# Substitutions in a minibinder against a PH domain-containing protein

The target is a PH domain-containing protein from Nitrospirales.

Target sequence, possibly a single domain of the protein: MSEPGESERIIWEGYPSWGQFTWLYFFSLWTGLRGLFLLRVGFPGWEMWFVGAGMLLGVVVILRYWAKYLLTSKRVVLRNGYSGKDMASVEFERVKSVEVMQGPVSRILGIGTLVVQCEGSGRSVRFRGIKDPEVIETKLRALLPPSSPVLTQQPS

Starting minibinder sequence: DELEELEELMEEIPEEAFKDPDDDENDYDKVYDVLKILLMLAFLYDMGALSKENIEEHKKIAKQKGDSLENLMKLSEGMMAEMFAEMAASQ

Backbone model:
């Protein structure tokens, strides 16, 4: 039973890596190259393509600072980086599974997604684009209670 | 059963890194996934429109302005192919 008066420490915090947004960088680059093509040919409307490319890069900044990842002494938290309100959290006592997921691009960049699932619901907390996700997974596993099903299960 | 096969495929798919989640989502994850899908669809649509519409439009302009515009179109097509190849290589 957790005590309401206990101090909650922040053990680790971070934002998604800039590398997590490679899909946005790709679309921004494509958009800008189309604008450059129209500029060099002399076709009208090239300005709007550069505006679009810039807006996509602005979206990267918006999405990066929207999600703040917190690993505290008591729980895993996904916090709104703009409002400071928690968007999702899973207490260590309720953790059902902890997985690290990497695609080919993520593996090359050295980033990954840490997925923490809650017992008794389909709810999860996803830390997208964290660097060295195995290190963070190890820290999280060290914070789990000894009775946690994660400590008695193989990673899936 | 097909449900068991689906579960096995779903386990493999998340390792591919671009799967849409089927669980309860917060607003950030929803916006992130929807935006990615919309941009991928817009890109595929633009690629189709780019290949057909640009060729026909440049043909119209070439007829109006003569042979020198056709040479510019050939050059610009080569430049686009080169830029696209560089983007793919930087992935």
């Amino acid at each position: 039973m957790s005590e309401p008066g206990e101090s909650e420490r922040i053990i680790w915090e971070g934002y998604p890596s800039w590398g997590q947004f490679t899909w946005l960088y790709f679309f921004s680059l494509w958009t800008g190259l189309r604008g450059l093509f129209l500029l060099r040919v002399g076709f009208p409307g090239w300005e709007m393509w550069f505006v679009g490319a810039g807006m996509l890069l602005g979206v990267v900044v918006i999405l990066r600072y929207w999600a703040k990842y917190l690993l505290t002494s008591k729980r895993v938290v996904l916090r709104n980086g703009y409002s400071g309100k928690d968007m999702a959290s899973v207490e260590f006592e309720r953790v059902k599974s902890v997985e690290v997921m990497q695609g080919p691009v993520s593996r090359i960049l050295g980033i990954g997604t840490l997925v923490v699932q809650c017992e008794g619901s389909g709810r999860s907390v996803r830390f997208r684009g964290i660097k060295d996700p195995e290190v963070i997974e190890t820290k999280l596993r060290a914070l789990l209670p000894p009775s946690s099903p994660v400590l008695t299960q193989q990673p899936s | 059963d097909e449900l068991e096969e689906l579960e096995e495929l779903m386990e493999e798919i998340p390792e591919e890194a671009f799967k849409d989640p089927d669980d309860d989502e917060n607003d950030y994850d929803k916006v992130y996934d929807v935006l990615k899908i919309l941009l991928m669809l817009a890109f595929l649509y633009d690629m189709g429109a780019l290949s057909k519409e640009n060729i026909e439009e440049h043909k119209k302009i070439a007829k109006q302005k003569g042979d020198s515009l056709e040479n510019l179109m050939k050059l610009s097509e080569g430049m686009m192919a080169e830029m696209f190849a560089e983007m793919a290589a930087s992935q």

Every structure and binding effect described here is inferred by computation, not observed in an experiment.

Candidate 1. For the Met87→Thr variant of the binder, the predicted strength of binding stays about the same. Neither side chain makes a steady contact with the target from this position in helix 4, which may be why a shorter, more polar residue is tolerated even though the binder shifts on the target. The starting sequence remains the working design.

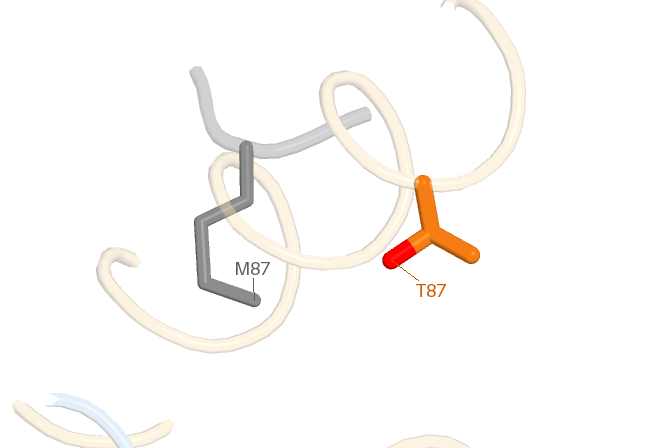
Binder Met87→Thr, with the old binder overlaid on the new pose, the old side chain gray and the new one orange; target residues, blue in close-ups, are too distant to appear. Dashes in these pictures mark polar contacts in a single prediction; the discussion ignores those that don't recur across predictions.

Candidate 2. After Asn54→Tyr, predicted affinity for the target is essentially unchanged. Tyrosine offers a broad ring for packing, but at this site in helix 3 it finds no lasting partner, and neither does asparagine. The binder moves, and its Met40 loses contact with target Phe27 at no evident net cost. The substitution is not kept.

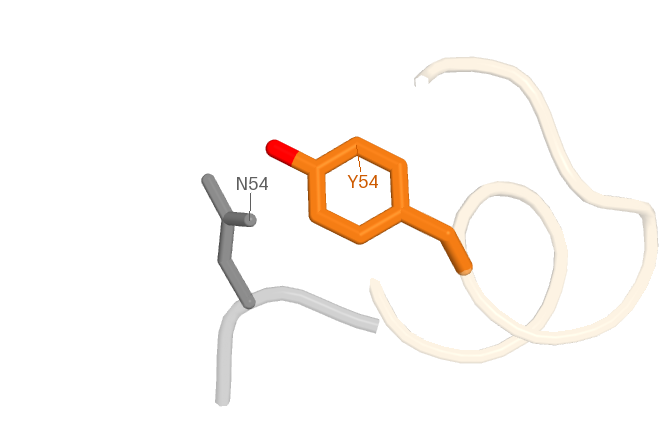
Binder Asn54→Tyr, with the old binder overlaid on the new pose and no target residue near enough to draw.

Candidate 3. The Glu57→Phe variant is expected to bind about as tightly as the working design. This exchanges a negative charge for a hydrophobic ring, again in helix 3. The pose changes, but neither residue engages the target consistently, so the added hydrophobic surface seems to have nothing to act on. Glu57 stays.

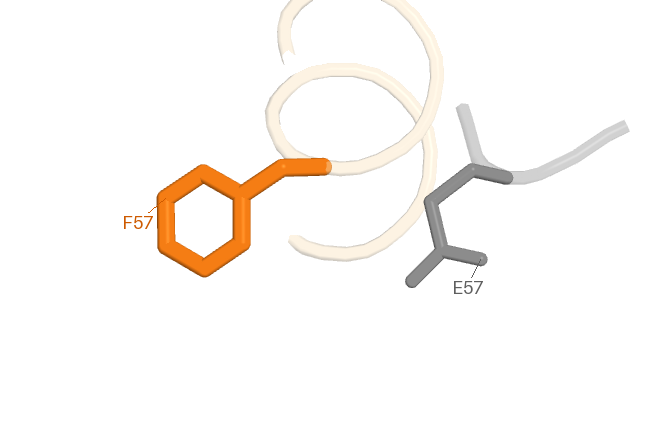
Binder Glu57→Phe, with the old binder overlaid on the new pose and no target residue within drawing range.

Candidate 4. With Tyr32→Gln, the modelled affinity of the binder falls. From helix 2, Tyr32 hydrogen-bonds to target Gln20 and Trp23 and rests against target Phe21, Trp23 and Arg128. The glutamine variant cannot be placed reliably on the target. Glutamine can form hydrogen bonds too, but it probably lacks the reach and flat surface to replace tyrosine here. The working design keeps Tyr32.

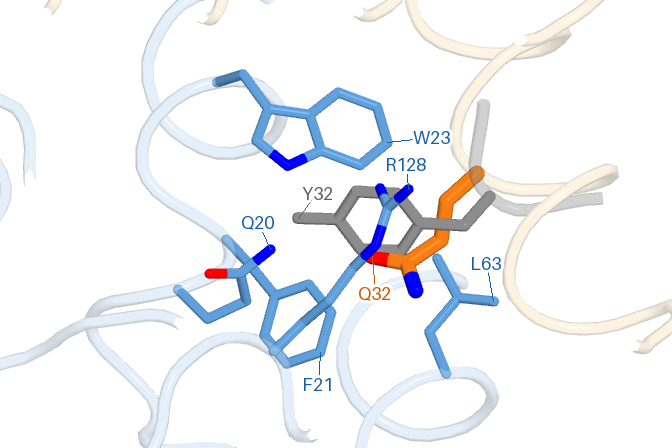
Binder Tyr32→Gln, shown with target Gln20, Phe21, Trp23, Leu63 and Arg128.

Candidate 5. For the Glu25→Trp variant, the computed strength of binding grows greatly. Glu25, in the loop before helix 2, has no stable contact with the target. With tryptophan there, the binder repositions and the new ring lies against target Arg123 and Ser124. An indole ring packs well along an arginine side chain, so this added contact plausibly contributes to the gain. The variant becomes the working design.

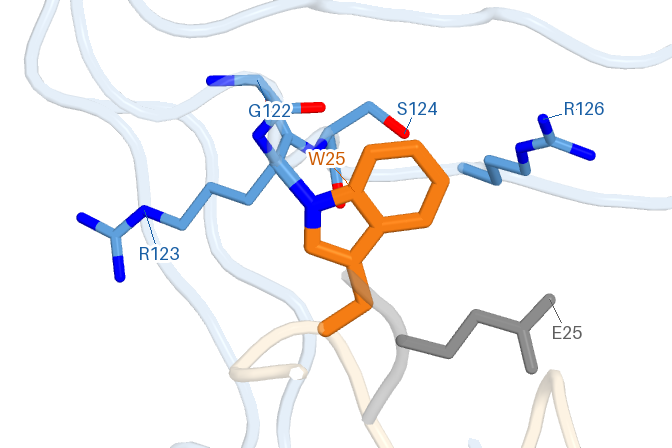
Binder Glu25→Trp, shown with target Gly122, Arg123, Ser124 and Arg126.

Candidate 6. After Asp27→Leu, predicted affinity is sharply reduced. Asp27 has no persistent target partner, and the variant yields no trustworthy pose, so the contacts do not explain the loss. One possibility lies within the binder: aspartate often stabilizes the first turn of a helix, and this one sits at the start of helix 2. Asp27 is retained.

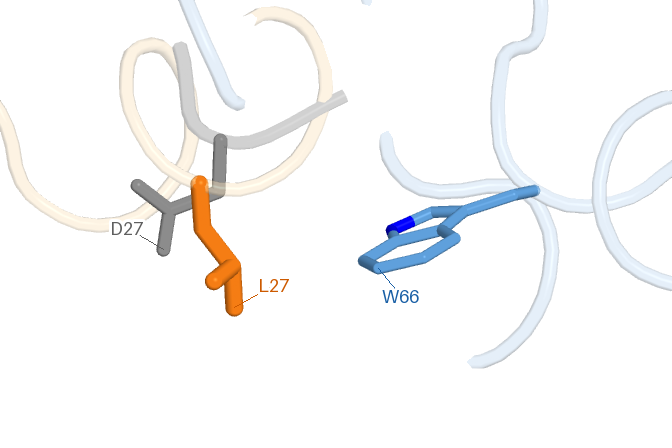
Binder Asp27→Leu, shown with target Trp66.

Candidate 7. The Leu3→Lys variant is predicted to bind far less tightly than the working design. Leu3, in helix 1, does not steadily touch the target, yet with lysine the placement of the binder becomes uncertain. Interface contacts offer no explanation, although a charge replacing a hydrophobic side chain could disturb the packing between the binder's own helices. The substitution is dropped.

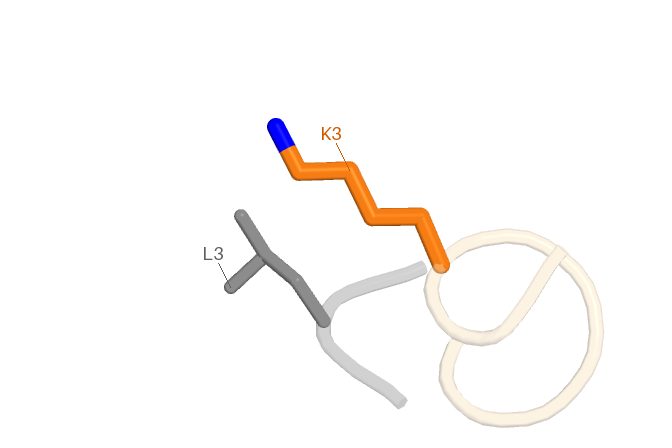
Binder Leu3→Lys, with the variant overlaid on the earlier design's pose and no target residue close enough to show.

Candidate 8. With Tyr28→Phe, the computed affinity stays roughly where it was. Tyr28, in helix 2, hydrogen-bonds to the backbone of target Leu63 and sits against target Leu63, Trp66 and Ala67. Phenylalanine gives up Leu63, keeps Trp66 and Ala67, and reaches target Leu78 and Met87. Binder Asp24 also gains a salt bridge to target Arg123. These new contacts may offset the missing hydroxyl, but with no clear gain, Tyr28 remains.

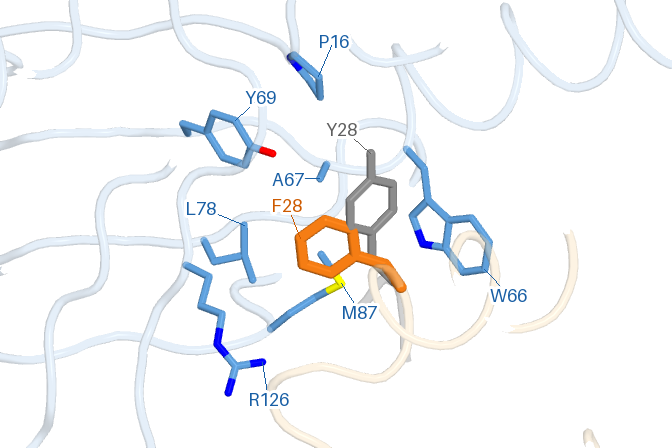
Binder Tyr28→Phe, among target residues including Trp66, Ala67, Leu78 and Met87.

Candidate 9. For the Trp25→Gln variant, the modelled strength of binding shrinks substantially. This loop position loses its packing against target Arg123 and Ser124, and glutamine establishes nothing steady in its place. As the binder shifts, its Asp24 meets target Arg123 and its Asn26 meets target Met87, apparently without making up the difference. Since neutral glutamine also does poorly, tryptophan's advantage over glutamate probably comes from its large ring more than from removing a charge. Trp25 is kept.

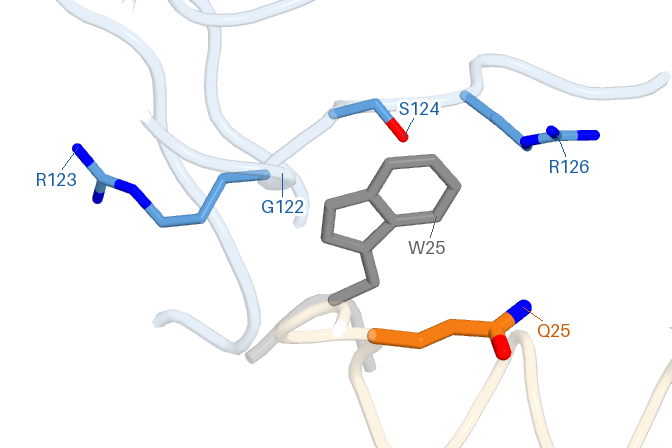
Binder Trp25→Gln, shown with target Gly122, Arg123, Ser124 and Arg126.

Candidate 10. After Asp46→His, expected affinity for the target is much improved. Asp46, near the end of helix 2, forms a hydrogen bond with target Trp30 and a salt bridge with target Arg34. Histidine instead packs against Trp30, and binder Trp25 leaves target Arg123 and Ser124 to lie against Arg126. A mostly neutral ring may suit the surroundings of Trp30 better than a carboxylate, which is costly to withdraw from water. Given what is lost, however, the contacts explain so large a gain only in part. His46 joins Trp25 in the working design.

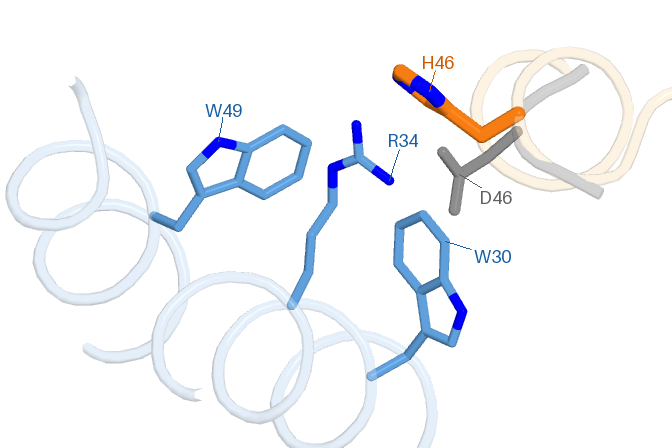
Binder Asp46→His, shown with target Trp30, Arg34 and Trp49.

Candidate 11. The Val31→Met variant is predicted to hold the target about as tightly as the working design does. Both side chains lean on target Trp66 from helix 2. The longer, more flexible methionine picks up no further partner, which suggests that valine already supplies the hydrophobic contact available here. Val31 stays.

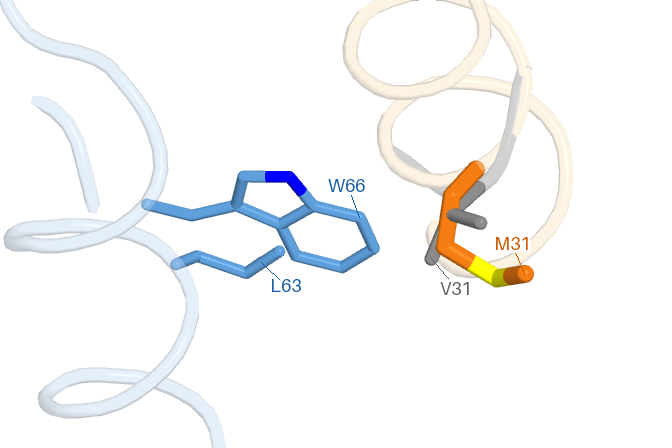
Binder Val31→Met, shown with target Leu63 and Trp66.

Candidate 12. With Met80→Leu, the predicted affinity falls steeply. In the working design, Met80 reaches from helix 4 to the ring of target Phe27, whereas the leucine variant has no dependable docking position. Both residues are hydrophobic, so shape is the likelier cause: branched leucine may not fit where the slender methionine chain does. The substitution is set aside.

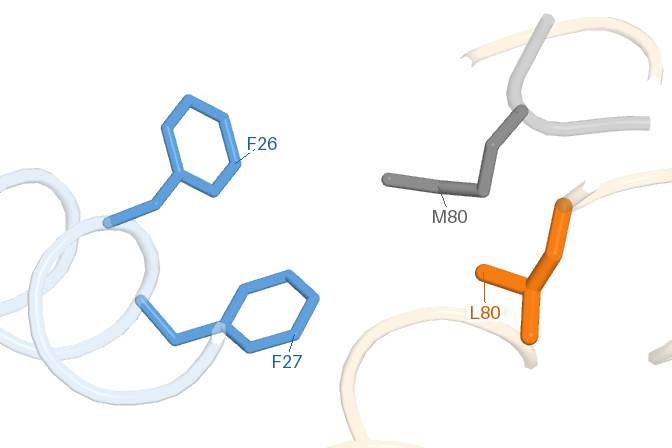
Binder Met80→Leu, with the variant overlaid on the earlier design's pose beside target Phe26 and Phe27.

Candidate 13. For the Leu39→His variant, the computed strength of binding shrinks dramatically. Leu39, midway along helix 2, nestles among target Trp23, Phe27 and Leu56. With histidine, no convincing arrangement of the complex emerges. Its polar ring nitrogens would probably lack hydrogen-bond partners in this hydrophobic patch, so a residue favored at position 46 need not suit another site on the same helix. Leu39 is retained.

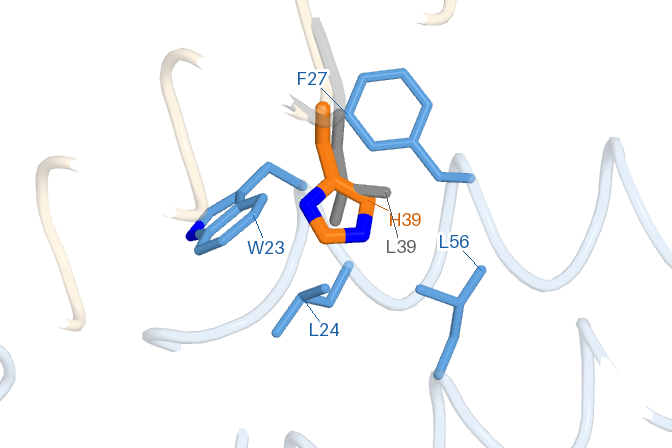
Binder Leu39→His, shown with target Trp23, Leu24, Phe27 and Leu56.

Candidate 14. After Tyr32→Phe, modelled affinity is greatly reduced. Phenylalanine preserves the ring that lies against target Phe21, Trp23 and Arg128, but lacks the hydroxyl for hydrogen bonding to target Gln20 and Trp23, and the binding pose is no longer well defined. Taken with the glutamine result, this suggests that position 32 needs both the ring and the polar group at its tip, in contrast to position 28, where losing the hydroxyl is tolerated. Tyr32 stays.

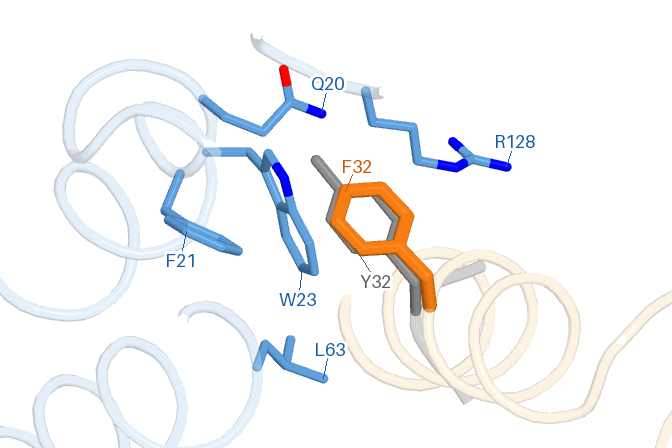
Binder Tyr32→Phe, shown with target Gln20, Phe21, Trp23, Leu63 and Arg128.

Candidate 15. The Asp29→Pro variant is expected to bind much less tightly than the working design. Asp29, early in helix 2, makes a salt bridge with target Arg128, and the proline variant cannot be positioned with confidence. Proline removes the negative charge and also constrains the backbone, and this candidate cannot separate those effects. Asp29 is kept.

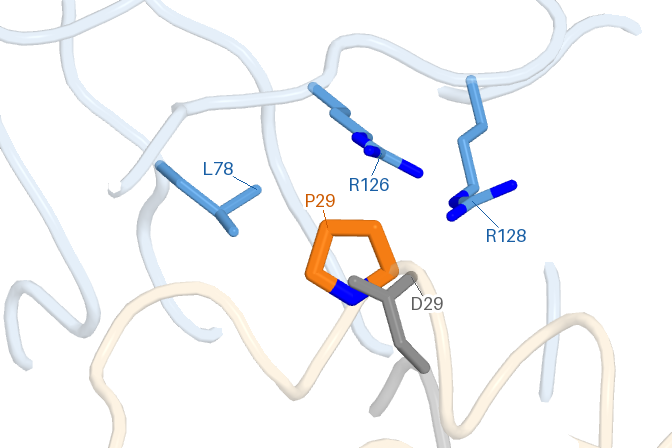
Binder Asp29→Pro, shown with target Leu78, Arg126 and Arg128.

The best design overall carries Glu25→Trp and Asp46→His. It is predicted to bind far better than the starting design, and its interface is modelled with confidence.

Final minibinder sequence: DELEELEELMEEIPEEAFKDPDDDWNDYDKVYDVLKILLMLAFLYHMGALSKENIEEHKKIAKQKGDSLENLMKLSEGMMAEMFAEMAASQ

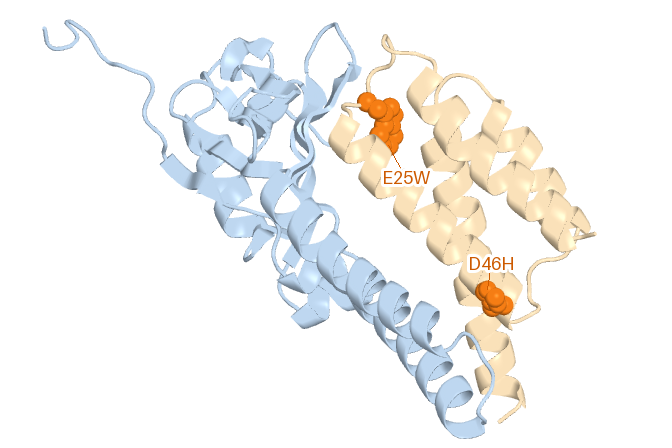
The whole final complex, with the target pale blue, the binder pale orange and the side chains from Glu25→Trp and Asp46→His as orange spheres.

For this target, the predictions favor a binder that lays a largely hydrophobic helix along a surface rich in aromatic residues. On helix 2, binder Tyr28 and Val31 cover target Trp66, while binder Leu35 and Lys36 meet target Trp23. Binder Leu39, Met40, Phe43 and Met47 extend the packing across target Phe27 to Trp30, and Met80 supports it from helix 4. Leucine is preferred to histidine at 39, and methionine to leucine at 80. There is more latitude at 28, which accepts tyrosine or phenylalanine, and at 31, which accepts valine or methionine. The other packing positions are untested, so their roles rest on modelled contacts alone.

Around that core, the predictions favor tyrosine at binder position 32, for hydrogen bonds to target Gln20 and Trp23, and rings at both ends of the interface: tryptophan at 25 beside the target's arginines, and histidine at 46 against target Trp30. Acidic side chains complement those arginines, with binder Asp24 pairing with target Arg123, and binder Asp29 and Asp33 with target Arg128.

The predictions argue against stripping binder Tyr32 of its ring or hydroxyl, putting glutamate or glutamine at 25, returning to aspartate at 46, or introducing proline at 29. Aromatic rings at 54 and 57, where they find no partner, bring no predicted benefit. Nor is a position safe to change merely because it lacks a target contact: Leu3 and Asp27 may support the binder's own fold and appear best preserved.